# Minibinder variants against a Parabacteroides DUF4840 protein

The target is a DUF4840 domain-containing protein from Parabacteroides.

Target sequence: MKKTLKWSLVMMLAVFGLTFASCSDDDDETPTVPTVEEVVGEYSGKMTYDMAKAAASEETPGVTLDLTVKNDSINFDKFPFEALVKAIIPNEEMANGIIEQVKKVEYKVGYKAKMNAANDSVYLTLDPKPLAIALGENMAVSVTITAANEGAYAVNEKNLKFNLTATEAKLGETNALPAPIVLSFDMKKK

Starting binder sequence: NALEKILRFFEKLYRYFQEEFRADKKKNRGLSKKAYRKMVRDRKHDLRIVRDYIRELRRKIANQ

A model of the two together, with the target as the first chain:
Amino acid sequence: MKKTLKWSLVMMLAVFGLTFASCSDDDDETPTVPTVEEVVGEYSGKMTYDMAKAAASEETPGVTLDLTVKNDSINFDKFPFEALVKAIIPNEEMANGIIEQVKKVEYKVGYKAKMNAANDSVYLTLDPKPLAIALGENMAVSVTITAANEGAYAVNEKNLKFNLTATEAKLGETNALPAPIVLSFDMKKK
Amino acid sequence: NALEKILRFFEKLYRYFQEEFRADKKKNRGLSKKAYRKMVRDRKHDLRIVRDYIRELRRKIANQ
């Protein structure tokens, strides 16, 4: 059985063609030290959102979702965009019509990861780009997304938590978002 | 038939935005002259985006 490289030290791309020739004599029991690659995988969990107007309704509608974490990005095949639409368009009939017209939103968030000293948490510095909610061909609402805090993956719990903040939503020049919305994700690795 | 449904939706959206614009004009009467003119210009720009898309849809339907 040939030795395989168990730890790819630099997922941040050593473009210098780093190849580890399997050295057959090193049949060591590689200590299982987790790396940032532990974060990669498929996740299921919930998104909750903070409607800054704590006015009325009870909220905390937990939206169940799936996502995929890849080496350099968090990928949503079906981003839960409906709360954003309802915040942008308070008229319920019109918001529901938009949701039906849009159907599905894909979204991707870039990240860089680092492991803490204790090797039990991976922190993710998120680099979200604008979220596009396509209303039609060549027509989209652009939602400005920020991430003020790092995401955190607990290695032993296999739990990824992160926040995204929607700060503006524009079809053209007018910001239709009355207040920022914090989207809180609590995801469990499958 | 599907294009006609999409057209009707955007026509409804356009009217909704027109109503919002009228409300904003009332709400923002106290703005400075410069700020009020900017608000009007920005809202008219947004309406034009939707109207131009409606015109495109009508052209596609007419060319079916």
């Amino acid at each position: 059985m040939k030795k395989t490289l168990k730890w790819s030290l630099v997922m941040m791309l050593a473009v210098f063609g780093l190849t580890f020739a399997s050295c057959s004599d090193d049949d060591d029991e590689t200590p299982t030290v987790p790396t940032v690659e532990e974060v990669v995988g498929e996740y299921s969990g919930k998104m909750t959102y903070d409607m800054a107007k704590a006015a009325a309704s009870e909220e905390t509608p937990g939206v169940t979702l799936d996502l995929t974490v890849k080496n350099d990005s968090i990928n949503f095949d079906k981003f839960p965009f409906e709360a954003l639409v309802k915040a942008i368009i308070p008229n319920e009939e019109m918001a529901n019509g938009i949701i039906e017209q849009v159907k599905k939103v894909e979204y991707k968030v870039g990240y860089k990861a680092k492991m803490n000293a204790a090797n039990d948490s991976v922190y993710l510095t998120l680099d979200p780009k604008p979220l596009a909610i396509a209303l039609g061909e060549n027509m989209a609402v652009s939602v400005t997304i920020t991430a003020a805090n790092e995401g955190a993956y607990a290695v032993n719990e296999k739990n990824l938590k992160f926040n995204l903040t929607a700060t503006e939503a524009k079809l053209g020049e007018t910001n239709a978002l009355p207040a920022p919305i914090v989207l809180s994700f609590d995801m469990k690795k499958k | 038939n599907a294009l006609e449904k999409i057209l009707r939706f955007f026509e409804k959206l356009y009217r909704y935005f027109q109503e919002e614009f009228r409300a904003d004009k009332k709400k923002n009467r106290g703005l400075s002259k410069k700020a009020y003119r900017k608000m009007v210009r920005d809202r008219k720009h947004d309406l034009r985006i939707v109207r131009d898309y409606i015109r495109e849809l009508r052209r596609k339907i007419a060319n079916q």

All structures and binding outcomes here are computed predictions, not laboratory measurements.

1. Binder V50 grazes target M139 and L171, and binder K60 forms a salt bridge with target E137. Will V50->K + K60->Y let the binder engage the target more strongly in the prediction? No, less strongly, so the starting design remains the current lead. The candidate has no reliable modelled pose. Losing the salt bridge or putting a charge beside hydrophobic side chains could each be responsible.

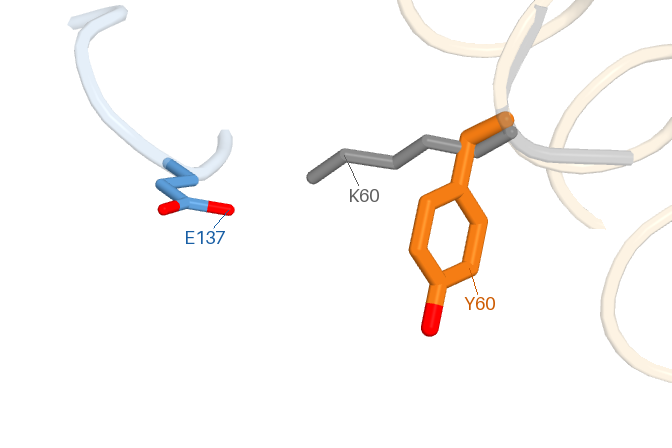
K60->Y is overlaid on the earlier pose near target E137, with the old side chain gray, the new one orange and the target blue. The close-ups each come from a single predicted structure, whose polar contacts are dashed; the text goes by what most predictions agree on, which may be fewer bonds.

2. In the binder's first helix, F10 rests against target L135 and M139, and F17 against target L171. If F10->H + F17->M were made, would predicted binding suffer? No, it would improve greatly, and this candidate becomes the current lead. Binder H10 keeps the contact with target M139 and hydrogen bonds to the backbone of L135, while binder M17 still meets target L171. A ring that can both pack and hydrogen bond may suit this target strand, though neither change can be credited alone.

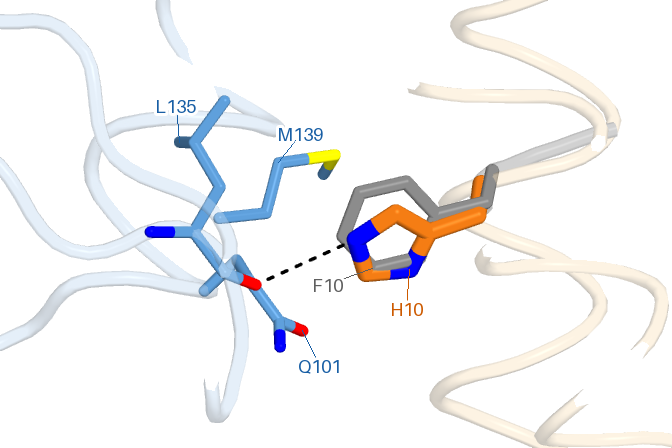
F10->H is shown with target Q101, L135 and M139.

3. I49, in the binder's second helix, lies against target M139 and L171. Does I49->A help or hurt? It hurts predicted binding. Binder A49 only brushes target M139, and elsewhere binder H10 loses its contact with that residue while binder F9 gains one with target L135. Alanine is probably too short to cover this hydrophobic patch.

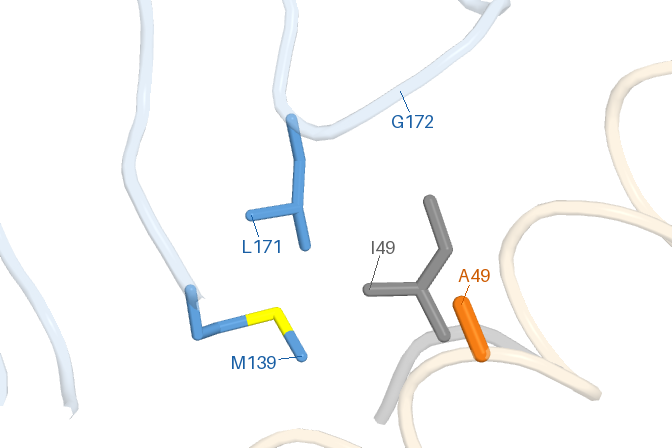
I49->A is shown with target M139, L171 and G172.

4. Binder H10 hydrogen bonds to the backbone of target L135 and touches M139. Will H10->Q give stronger modelled binding? No, far weaker. The candidate cannot be placed on the target with confidence. Glutamine can also form hydrogen bonds, so polarity alone seems insufficient, and the flat, rigid ring of histidine may matter too.

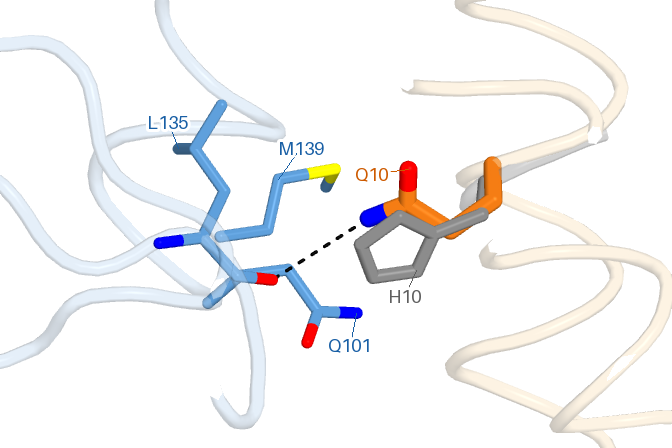
H10->Q appears beside target Q101, L135 and M139.

5. Binder H10 and I49 both touch target M139, with the former also bonding to the backbone of target L135 and the latter meeting target L171. If H10->F + I49->E were made, would binding be expected to suffer? Yes, severely, and no dependable pose emerges. The phenylalanine side chain cannot make the hydrogen bond, and glutamate brings a charge to a hydrophobic patch. Either could contribute to the loss.

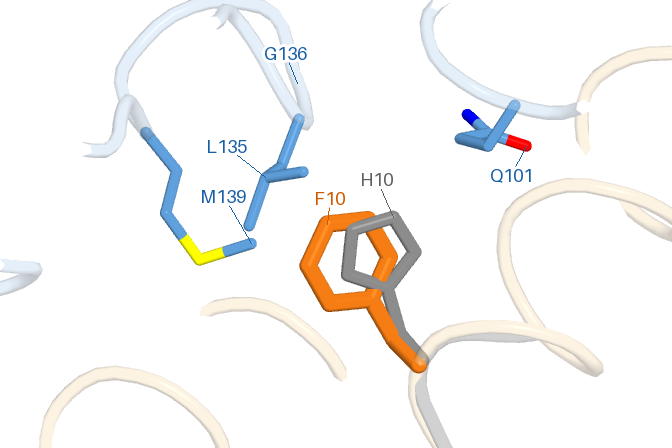
H10->F is overlaid on the earlier pose with target Q101, L135, G136 and M139.

6. D42, in the binder's second helix, sits against target E173, placing two negative charges close together. Does D42->K help or hurt? It hurts predicted binding badly, leaving the binder's placement uncertain. Simple charge pairing would favor lysine, so the contacts do not explain this result. A nearby like charge is not enough to show that a residue needs replacing.

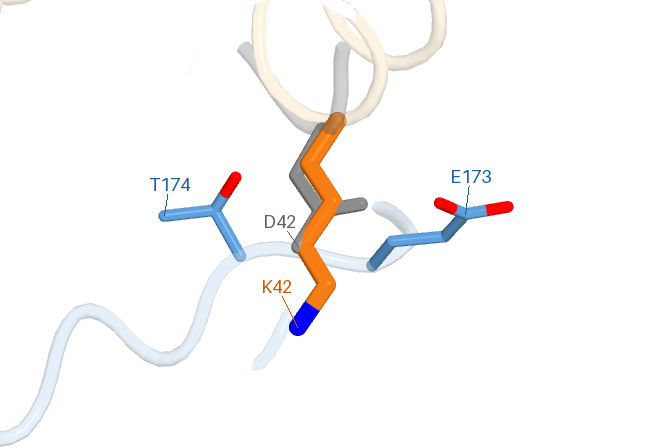
D42->K is shown with target E173 and T174.

7. The next binder residue, R43, leans on target T174. Will R43->T strengthen the predicted interaction? No, it weakens it. Binder T43 makes only glancing contact with target T174. The long arginine side chain probably reaches this target loop in a way that short, branched threonine cannot.

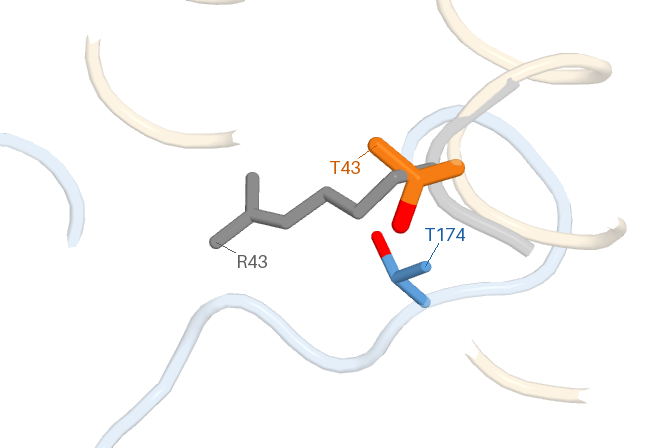
R43->T appears beside target T174.

8. Y16, in the binder's first helix, lies across target I89, N91 and M94. If Y16->L were made, would modelled binding suffer? Yes, greatly, and the prediction settles on no trustworthy pose. Leucine remains hydrophobic but lacks the broad ring and hydroxyl of tyrosine. Those features may suit this partly polar surface, where a target loop runs into a helix.

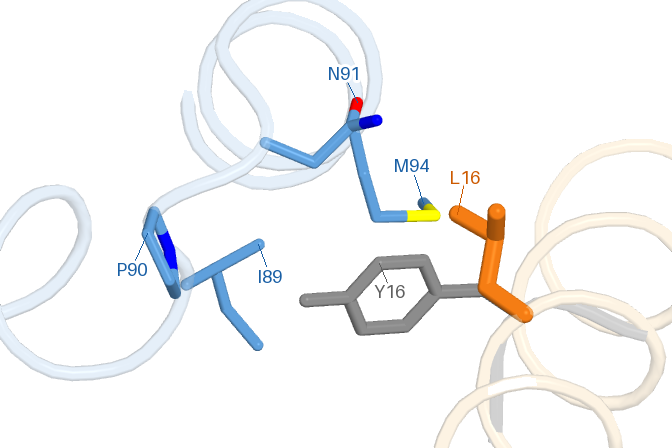
Y16->L is overlaid on the earlier pose with target I89, P90, N91 and M94.

9. In the current lead, binder F9 nestles against M94, G97, I98 and Q101 of a target helix. Does F9->A help or hurt? It hurts predicted binding a great deal, and the new contacts cannot be assigned reliably. With no side chain, target G97 probably leaves a hollow on the helix that an aromatic ring can fill and a methyl group cannot.

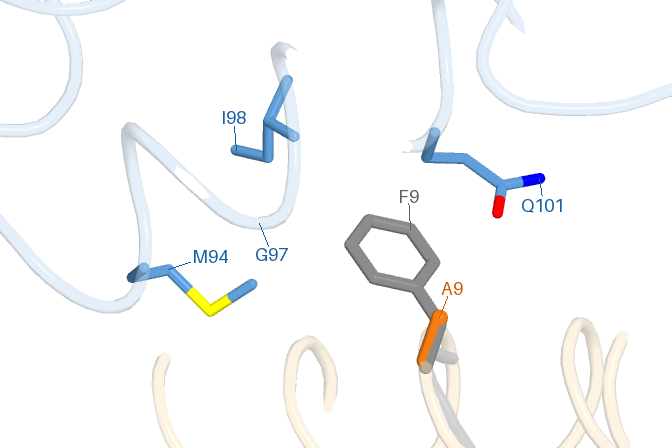
F9->A is overlaid on the earlier pose with target M94, G97, I98 and Q101.

10. One turn along the binder's first helix, L13 contacts target M94. Will L13->F let the binder engage the target more strongly? No, about as strongly in the prediction, so the current lead keeps leucine. Binder F13 reaches target I89 as well as M94. However, binder H10 loses target M139, binder M17 loses target L171, and binder Y53 loses its hydrogen bond to the backbone of target E137. The larger ring seems to gain local contact at the expense of fit elsewhere.

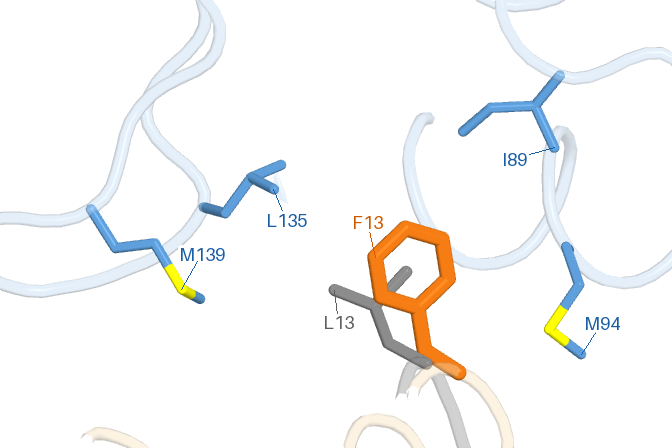
L13->F is shown with target I89, M94, L135 and M139.

11. K27, in the binder's first helix, has no consistent contact with the target. If K27->R were made, would predicted binding suffer? No, it would actually improve, and the change joins the current lead. Binder R27 keeps the positive charge and likewise has no consistent partner on the target. The contacts do not account for the gain, although an effect on the binder's own helix is possible.

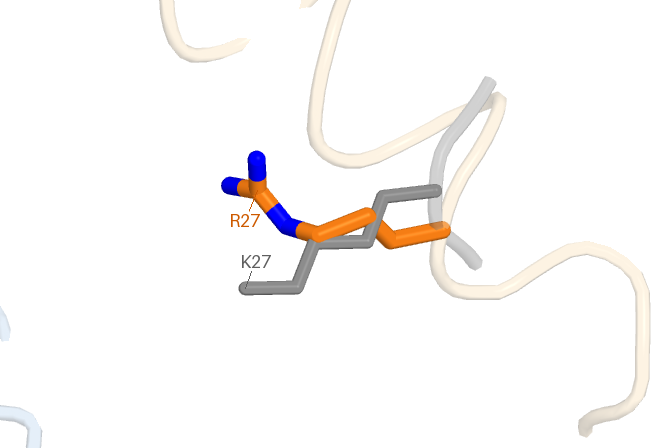
K27->R is shown with no target residue near enough to draw.

12. Binder F9 covers target M94, G97, I98 and Q101. Binder D46 sits against target G172 and hydrogen bonds to the backbone of E173 and T174, as well as to the T174 side chain. Does F9->S + D46->V help or hurt? It hurts modelled binding severely, and no clear pose is found. Serine gives up the aromatic surface and valine the side-chain hydrogen bonds, so both binder helices probably lose an anchor. This candidate cannot separate the two effects.

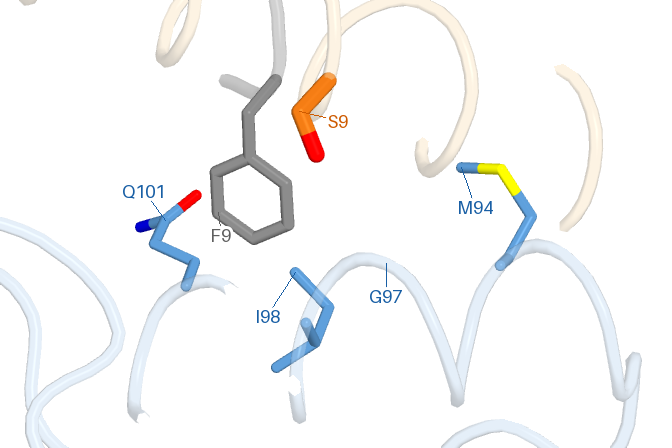
F9->S appears beside target M94, G97, I98 and Q101.

13. Near the end of the binder's second helix, K60 pairs with the negative charge of target E137. Will K60->A make computed binding stronger? No, much weaker. Binder A60 has no lasting target contact, and farther away binder F9 loses target M94 and binder Y16 loses target N91. The salt bridge may therefore help hold the whole binder in position.

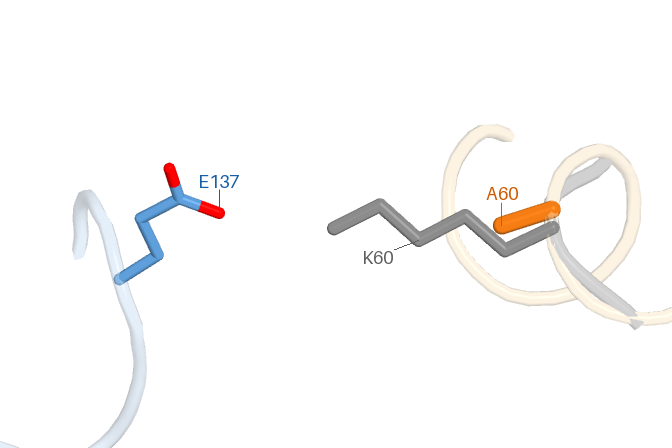
K60->A is shown with target E137.

14. Binder D46 touches target G172 and hydrogen bonds with E173 and T174 in the same loop. If D46->I were made, would binding be expected to suffer? Yes, by a large margin, and the binder's position becomes uncertain. An aspartate carboxylate can accept hydrogen bonds from backbone amides and a threonine hydroxyl. Isoleucine probably leaves those groups without a partner, as valine would.

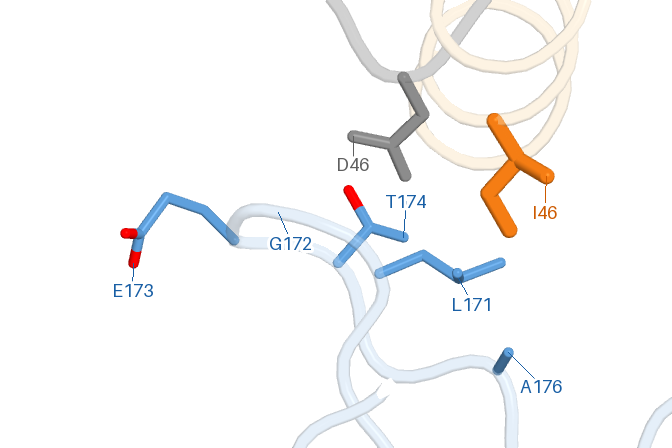
D46->I is shown with target L171, G172, E173, T174 and A176.

15. Binder R43 rests against target T174 in the current lead. Does R43->F help or hurt? It hurts predicted binding sharply. Binder F43 makes no sustained contact with the target. Taken with the threonine result, this suggests that bulk cannot stand in for arginine's reach, flexibility or positive charge.

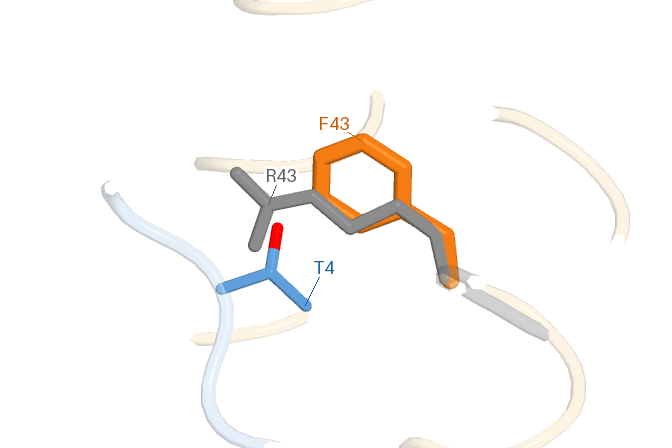
R43->F is shown with target T4, with the earlier binder overlaid on the new pose.

16. Early in the binder's first helix, I6 just skims target Q101. Will I6->E let the binder engage the target more strongly? Yes, more strongly in the prediction, and this candidate becomes the current lead. Binder E6 lightly touches target Q101, L135, G136 and E137. A polar side chain may suit this edge of the interface, but such faint contacts, one with a like charge, do not establish a reason.

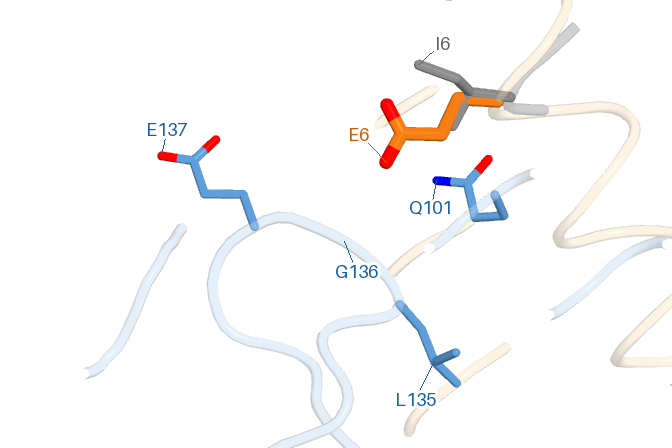
I6->E appears beside target Q101, L135, G136 and E137.

The best design overall carries I6->E + F10->H + F17->M + K27->R. It is predicted to bind far better than the starting design, and its interface is modelled with confidence.

Final binder sequence: NALEKELRFHEKLYRYMQEEFRADKKRNRGLSKKAYRKMVRDRKHDLRIVRDYIRELRRKIANQ

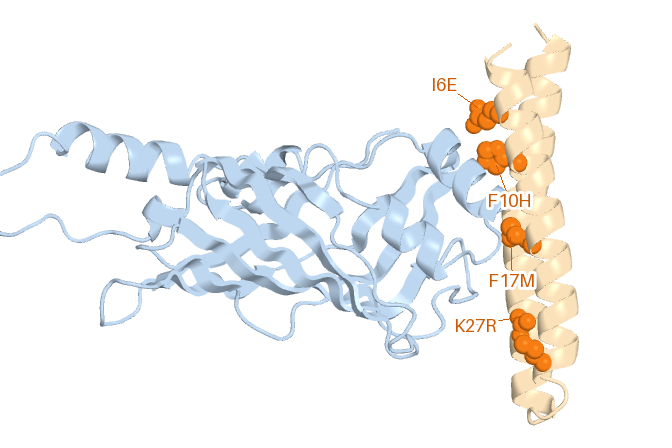
The final complex has the target in pale blue and the binder in pale orange, with side chains that differ from the start as orange spheres.

On the binder's first helix, the predictions favor aromatic rings at F9 and Y16, the former against the target helix around G97 and the latter across target I89, N91 and M94. They favor histidine at binder position 10, where it reaches both the backbone of target L135 and target M139. Binder M17 covers target L171, though its benefit is never tested alone. Leucine is sufficient at binder position 13, where phenylalanine brings no net gain.

On the second helix, the predictions favor binder D46 to hydrogen bond with the target loop at E173 and T174, binder R43 to reach target T174, hydrophobic binder I49 against target M139 and L171, and positive binder K60 opposite target E137. Binder K12, H45 and Y53 also meet the target, at E93, E173 and the region around E137 respectively, but no candidate changes them. Binder E6 and R27 are favored for reasons the contacts leave unclear.

The predictions argue against shrinking binder F9, Y16 or I49, making D46 hydrophobic, or replacing K60 with alanine. They also disfavor glutamine at binder position 10, threonine or phenylalanine at 43, and lysine at 42, despite the neighboring negative charge on the target.